A tyrosine flanked in sequence by aspartates marks this site on the target, a hemerythrin-like metal-binding protein. The surrounding surface, formed from helices and adjoining loops, mixes acidic side chains with nonpolar ones.

The target sequence is: MAAFQWKDEYNLNIEEIDKQHRKLMEIGKKAYDIAVIDDGYDRYDEIMTILDELLEYTKYHFEYEENMLKQYNYEHIHNQEEEHAFYVYKIKQVASREDIDENQRKVVLEIIDFLSKWISEHIMGADKEYAVFLKKLKVA

The starting design is a helical minibinder of 63 residues: MTEADYEKMTLPQLERALERVEDGDQEDMIEKVIARKKRNREEQRLAVEMGISLPAYRRLANQ

Predicted complex (target, then binder):
Amino acid sequence: MAAFQWKDEYNLNIEEIDKQHRKLMEIGKKAYDIAVIDDGYDRYDEIMTILDELLEYTKYHFEYEENMLKQYNYEHIHNQEEEHAFYVYKIKQVASREDIDENQRKVVLEIIDFLSKWISEHIMGADKEYAVFLKKLKVA
Amino acid sequence: MTEADYEKMTLPQLERALERVEDGDQEDMIEKVIARKKRNREEQRLAVEMGISLPAYRRLANQ
Repeated sequence: MAAFQWKDEYNLNIEEIDKQHRKLMEIGKKAYDIAVIDDGYDRYDEIMTILDELLEYTKYHFEYEENMLKQYNYEHIHNQEEEHAFYVYKIKQVASREDIDENQRKVVLEIIDFLSKWISEHIMGADKEYAVFLKKLKVA
Repeated sequence: MTEADYEKMTLPQLERALERVEDGDQEDMIEKVIARKKRNREEQRLAVEMGISLPAYRRLANQ
């Protein structure tokens, strides 16, 4: 399956968050689309440019979420912050892969697949959890 | 082969081409491209570690 593919189940039904999650997936999909090209050319610089964009948008999105959750005194904010820090760290580690030039396409696809699976699981786990919390506040 | 042709090649491809090259001008060109690609990879690594884009890193480094 293609990495960073949007699925309707990712919707939290919080308009701004859903918009930002779609944008994050869109940027990751651009990296995937370049990474799957199998023409034997060096695509390192193109891929790293997109991964820089992904890192910047991810930091923006995570700061937005954290500020929102702190405003509402979300009790599991520490778990959210820990998962966010881990993902930022993993994106940064892409540039440190020593084996990338040995088999660029394979290494890059492994990295993109990991980043895609991890963020999808984060959305379906931790983000779904805080969405329940925020909706209860609106009812309460 | 032109410099642009070599720029499309991966580092392993360039290193293999360097082992086989007999023309001195082509050899110089391959070495130049290898050096530039290695420099770019190192700069990208440093930029990511600093949390900035590669263009931003290069602006700081060229002050």

The binder's third helix lies across that tyrosine, target Y44, while its first two helices and the loop between them meet target G40, Y41, D42 and D101. All structures and binding changes described here are computed by a model that predicts and scores each interface; none is measured.

## E49→L

The substitution E49→L, in the binder's third helix, is predicted to improve binding. The glutamate has no lasting contact with the target, whereas the leucine rests against target S96. Binder R45 also gains packing and a salt bridge with target E98, although binder Q44 loses its hydrogen bond to target D52. Added packing and less negative charge near an acidic surface may both contribute. L49 is carried forward.

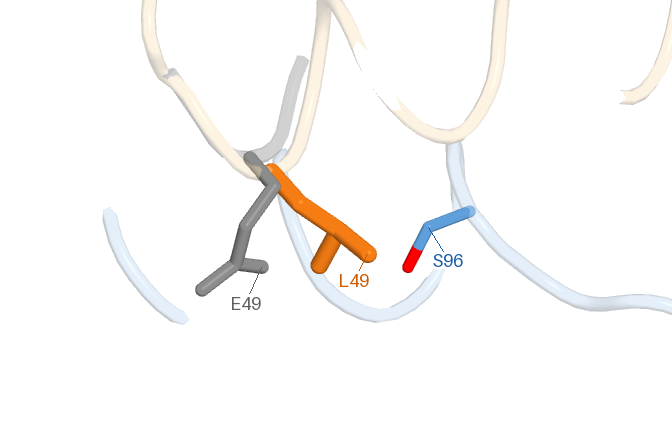
Binder E49→L beside target S96, with the old side chain in gray, the new one in orange and the target in blue. These views use one predicted model apiece and draw its polar contacts as dashes; the discussion ignores those that don't recur across predictions.

## R41→L

The calculation strongly disfavors R41→L. In the best design so far, this third-helix arginine lies against target Y44 and forms salt bridges with target D42, D45 and D101. The mutant cannot be placed reliably on the target, probably because leucine offers those carboxylates neither a charge nor a hydrogen bond.

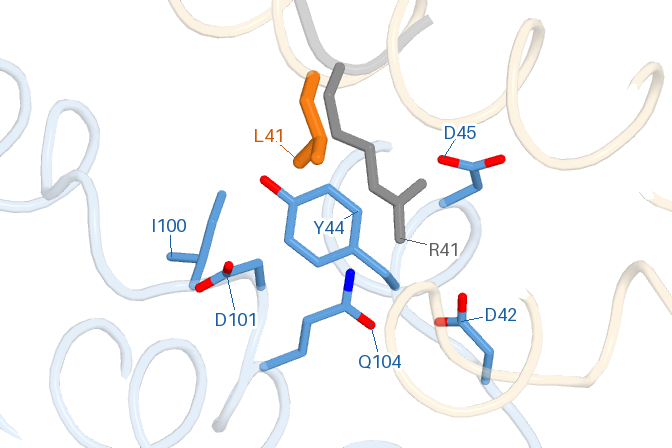
Binder R41→L with target D42, Y44, D45, I100, D101 and Q104.

## E7→K/K37→N

Predicted binding is greatly reduced by E7→K/K37→N. Binder E7, in the first helix, only grazes target D42, while K37, in the third, forms a salt bridge with it. No dependable pose emerges for the mutant. Loss of the bridge is a plausible cause, but the effects of the two substitutions cannot be separated.

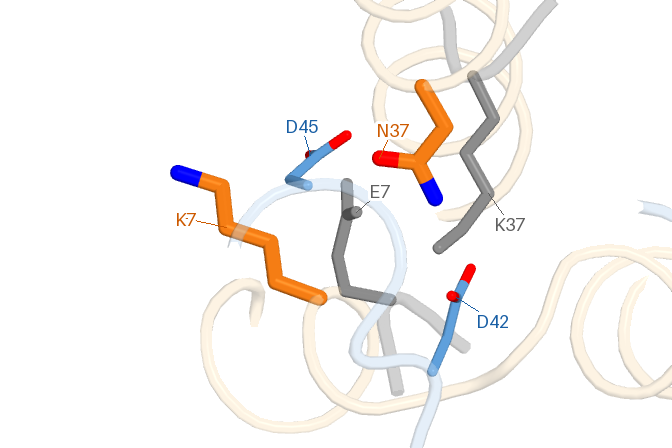
Binder E7→K/K37→N with target D42 and D45.

## K8→Y

The first-helix mutant K8→Y is far inferior by the score. Like the lysine, the tyrosine lies against target Y41 and shares a main-chain hydrogen bond with target D42. The contacts therefore leave this loss unexplained.

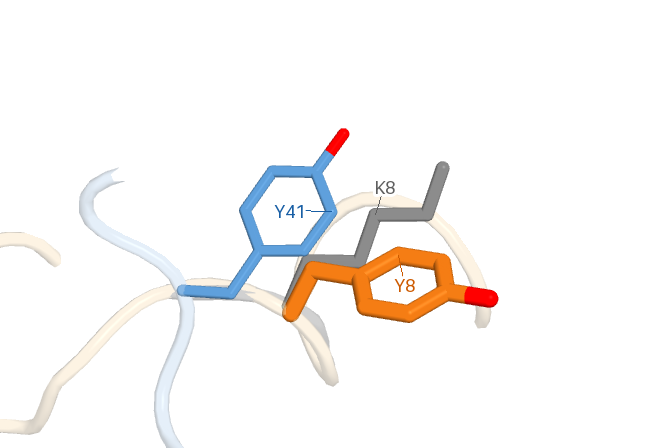
Binder K8→Y beside target Y41.

## K8→E/R41→M

Combining K8→E/R41→M is predicted to impair binding severely. The binder gives up the salt bridges of R41 and gains a negative charge at position 8, which normally sits against target Y41 and D42. Either change could account for the mutant's uncertain placement, since methionine cannot pair with an aspartate and glutamate would tend to repel one.

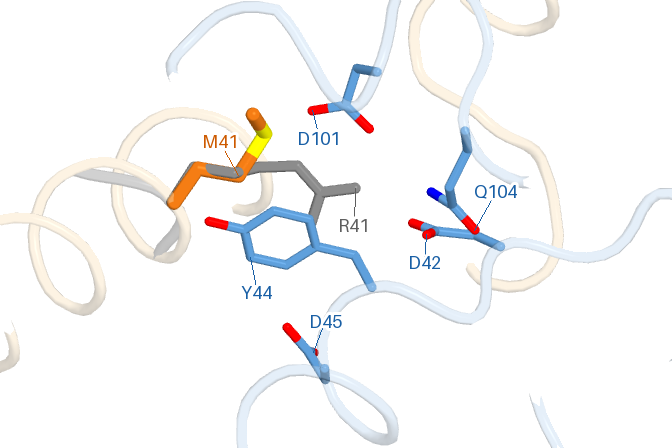
Binder R41→M, with the mutant laid onto the earlier design's pose, among target D42, Y44, D45, D101 and Q104.

## R41→H/V48→I

The third-helix mutant R41→H/V48→I is favored by the calculation. Histidine lacks the arginine's salt bridges, but it stays against target Y44 and both touches and hydrogen-bonds to target D101. At binder position 48, valine's contacts with target K92 and A95 give way to those of the larger isoleucine with target M48, A95 and S96. Binder Q44 also gains a hydrogen bond to target D45, and binder P12 shifts from target D101 to E102.

A compact polar ring thus appears able to stand in for arginine, although neither substitution can be credited alone. Both join L49 in the best design so far.

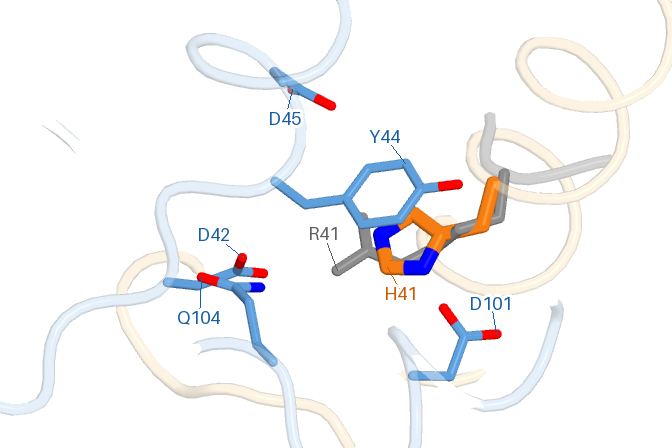
Binder R41→H with target D42, Y44, D45, D101 and Q104.

## T10→S

With T10→S, in the loop after the binder's first helix, predicted binding is sharply reduced. Threonine sits snugly against target D42, which serine hardly reaches. The two differ by a methyl group, suggesting that this small piece of packing, or its influence on the loop's shape, matters considerably.

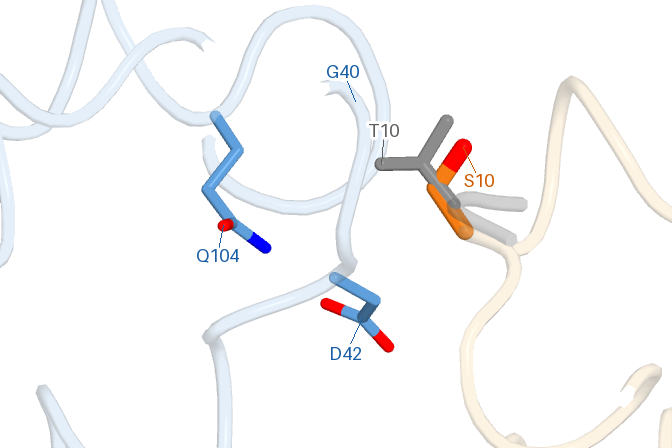
Binder T10→S with target G40, D42 and Q104.

## E7→Q

The substitution E7→Q leaves predicted binding essentially unchanged. Both side chains make only glancing contact with target D42, so the negative charge at this peripheral position seems to matter little. The binder keeps E7.

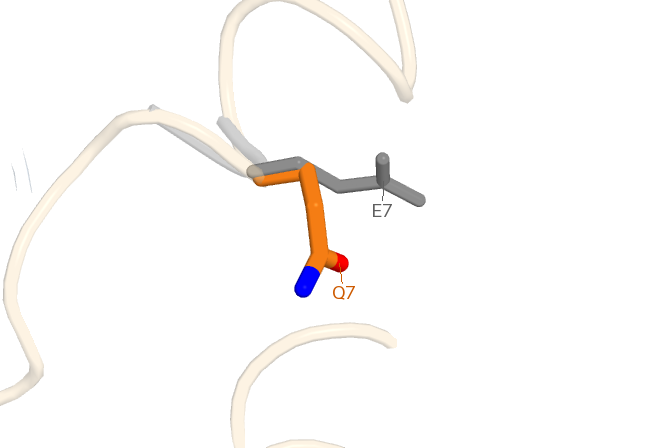
Binder E7→Q, with no target residue close enough to be drawn.

## Q44→R

The mutant Q44→R is superior by the score. Glutamine at this third-helix position lies against target Y44 and M48 and hydrogen-bonds to target D45. Arginine preserves that packing, extends it to D45 and forms a salt bridge there, while binder H41 gains a backbone hydrogen bond with target Y44. Arginine probably suits the spot because its long stem can cover nonpolar surface while its charged tip meets the aspartate. R44 is retained alongside H41, I48 and L49.

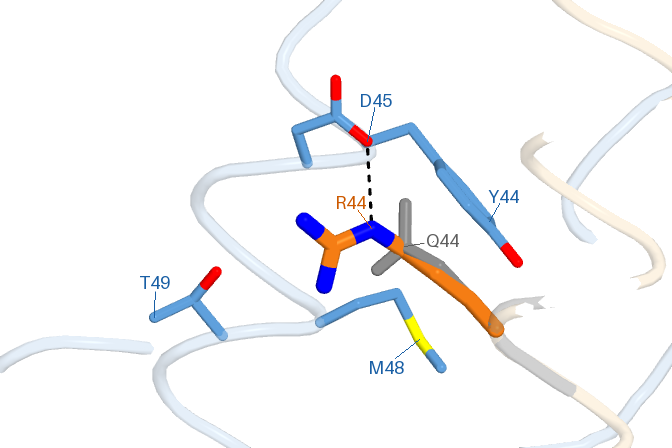
Binder Q44→R with target Y44, D45, M48 and T49.

## R45→Y

At the next position along the helix, R45→Y is heavily disfavored by the calculation. The arginine runs along target S96 and E98 and forms a salt bridge with target D101. With tyrosine, the model finds no convincing arrangement of the complex, which suggests that a rigid, neutral ring is a poor replacement for a flexible cation at this acidic patch.

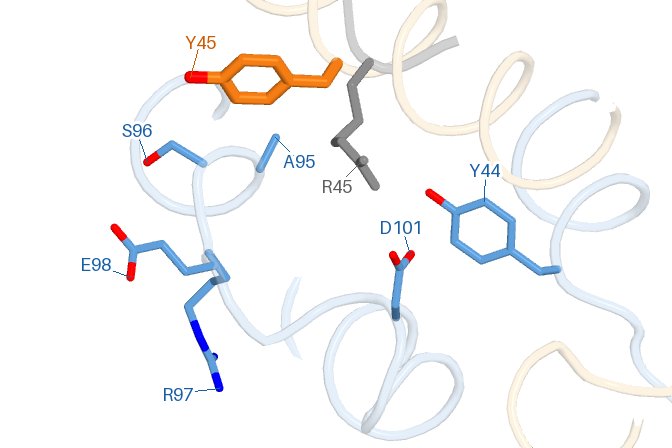
Binder R45→Y with target Y44, A95, S96, R97, E98 and D101.

## N40→A/H41→L

The pair N40→A/H41→L is predicted to impair binding greatly. Binder N40 hydrogen-bonds to target D45, and binder H41 engages target Y44 and D101. Neither new side chain can form a hydrogen bond, and the mutant's pose is unresolved. The result agrees with that of R41→L, but the share due to N40→A is unknown.

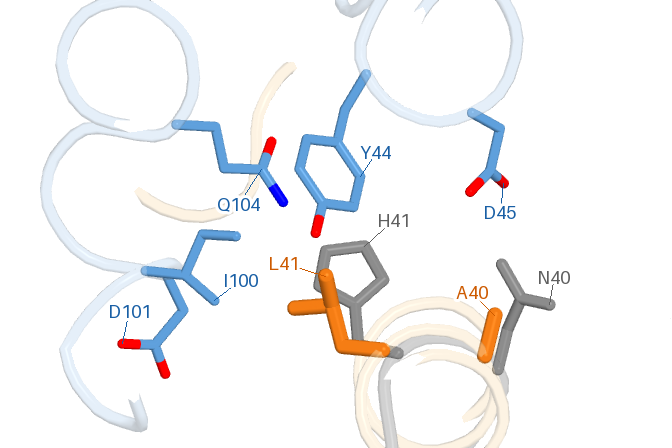
Binder N40→A/H41→L with target Y44, D45, I100, D101 and Q104.

## P12→A/I48→R

By the score, P12→A/I48→R is much inferior to the best design so far. In the binder's second helix, proline rests on target E102, whereas alanine only brushes D101 and E102. At binder position 48, isoleucine's nonpolar contacts with target L55 and A95 are replaced by a salt bridge to target D52, a hydrogen bond to the backbone of target M48 and packing against target K92.

Meanwhile, binder H41 loses its backbone hydrogen bond with target Y44 and its packing on D101, and binder R45 no longer lies against target E98. The new polar contacts may come at the expense of the wider fit, though either substitution could be responsible.

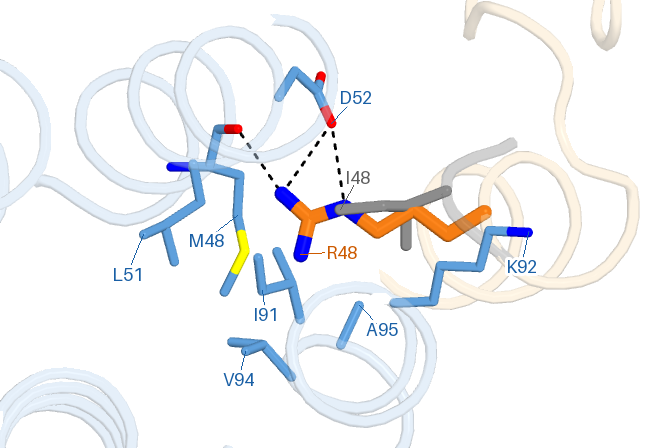
Binder I48→R with target M48, L51, D52, I91, K92, V94 and A95.

## H41→I

Predicted binding is reduced by a wide margin with H41→I. Isoleucine still touches target Y44 and reaches target I100 and Q104, but the histidine's hydrogen bonds to Y44 and D101 are gone. Binder R45 loses its hold on target E98 and D101, and binder R44 trades packing on target D45 for a hydrogen bond to T49. Nonpolar contact apparently cannot make up for the lost links to target D101.

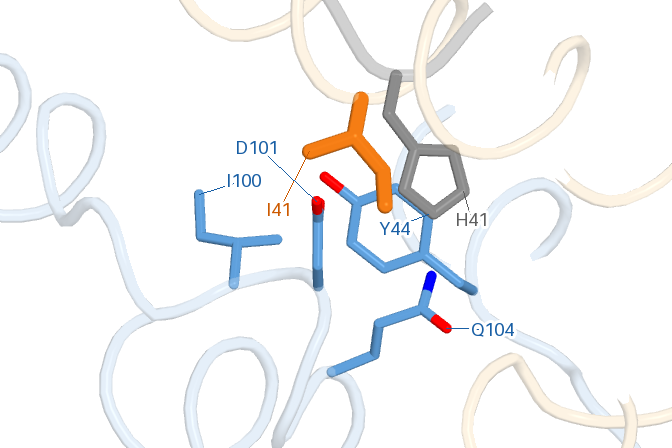
Binder H41→I with target Y44, I100, D101 and Q104.

## R44→Y/I48→V

The mutant R44→Y/I48→V is strongly disfavored by the calculation. It removes the binder's salt bridge to target D45 and shortens the side chain that meets target L55 and A95, leaving no well-defined pose. Because earlier designs dock with valine at position 48, the tyrosine is the likelier cause, but this mutant does not isolate it.

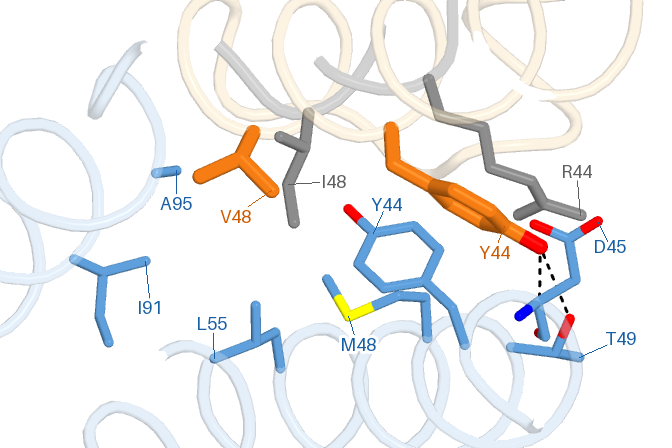
Binder R44→Y/I48→V with target Y44, D45, M48, T49, L55, I91 and A95.

## L11→Y

In the second helix, L11→Y is predicted to impair binding severely. Leucine contacts target D101, whereas tyrosine settles against target Q104. Binder H41 loses its packing and hydrogen bond with target D101, touches I100, and exchanges its backbone hydrogen bond with target Y44 for another to the same residue. Binder R44 gains a hydrogen bond to the backbone of target D45. The larger ring seems to disturb the fit around D101 more than these new contacts can repay.

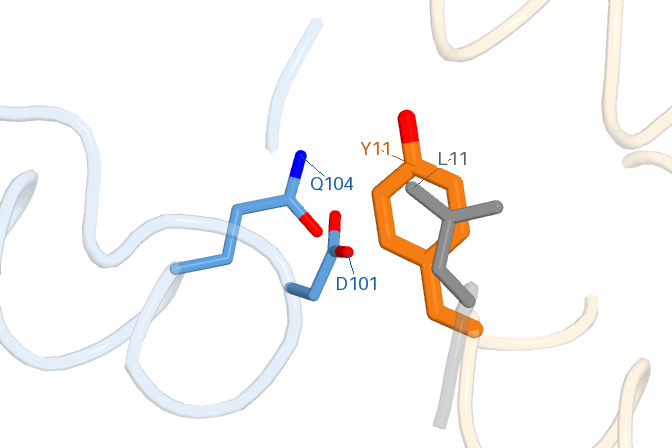
Binder L11→Y with target D101 and Q104.

## H41→F

The mutant H41→F is far inferior by the score. Phenylalanine lies against target Y44 and I100 but makes none of the histidine's hydrogen bonds. Binder P12, R44 and R45 lose their packing on target E102, D45 and E98, respectively. New hydrogen bonds, from binder R44 to target T49 and the D45 backbone and from the backbone of binder G51 to target K59, do not compensate. Histidine's value therefore appears to depend on its polar nitrogens, which a plain aromatic ring lacks.

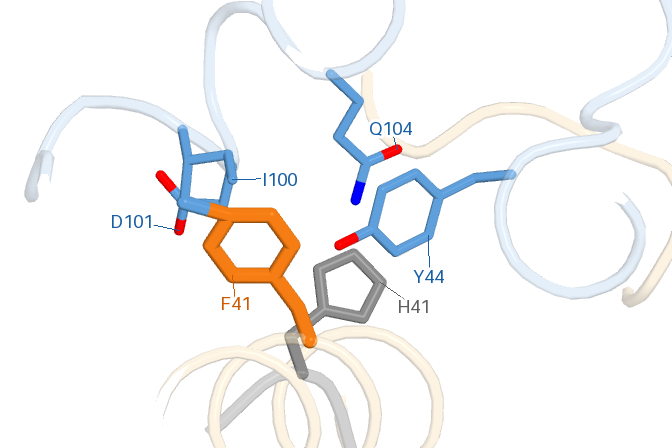
Binder H41→F with target Y44, I100, D101 and Q104.

## The resulting interface

The best design overall carries R41→H/Q44→R/V48→I/E49→L. Its predicted binding is much improved over the start, and its interface is modelled with confidence.

Its sequence is: MTEADYEKMTLPQLERALERVEDGDQEDMIEKVIARKKRNHEERRLAILMGISLPAYRRLANQ

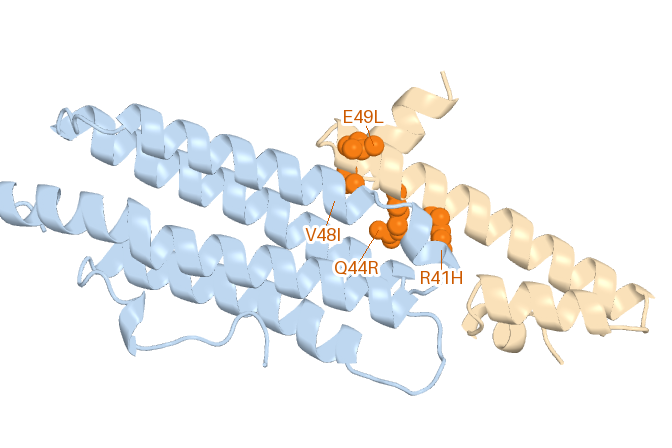
The whole final complex, with the target in pale blue, the binder in pale orange and the side chains that differ from the start as orange spheres.

The predictions favor a binder helix that covers target Y44 while supplying polar partners to the aspartates around it. At binder position 41 they prefer a side chain that can both lie against that tyrosine and bond to target D101, as histidine and arginine do. Arginines at positions 44 and 45 pair with target D45 and D101, supported by binder K37 and N40 at target D42 and D45. Farther along the helix, the favored designs are aliphatic, with I48 against target L55 and A95 and L49 against target S96. Outside this helix, binder K8, T10 and L11 are each preferred to the replacement tried alone, while the evidence for P12, K37, N40 and I48 comes only from paired substitutions.

The calculations argue against nonpolar side chains at binder position 41, tyrosine at 8, 11 or 45 (and probably 44), and trimming T10 to serine. They also suggest that new contacts elsewhere are a poor trade whenever the fit around target Y44 and D101 is loosened.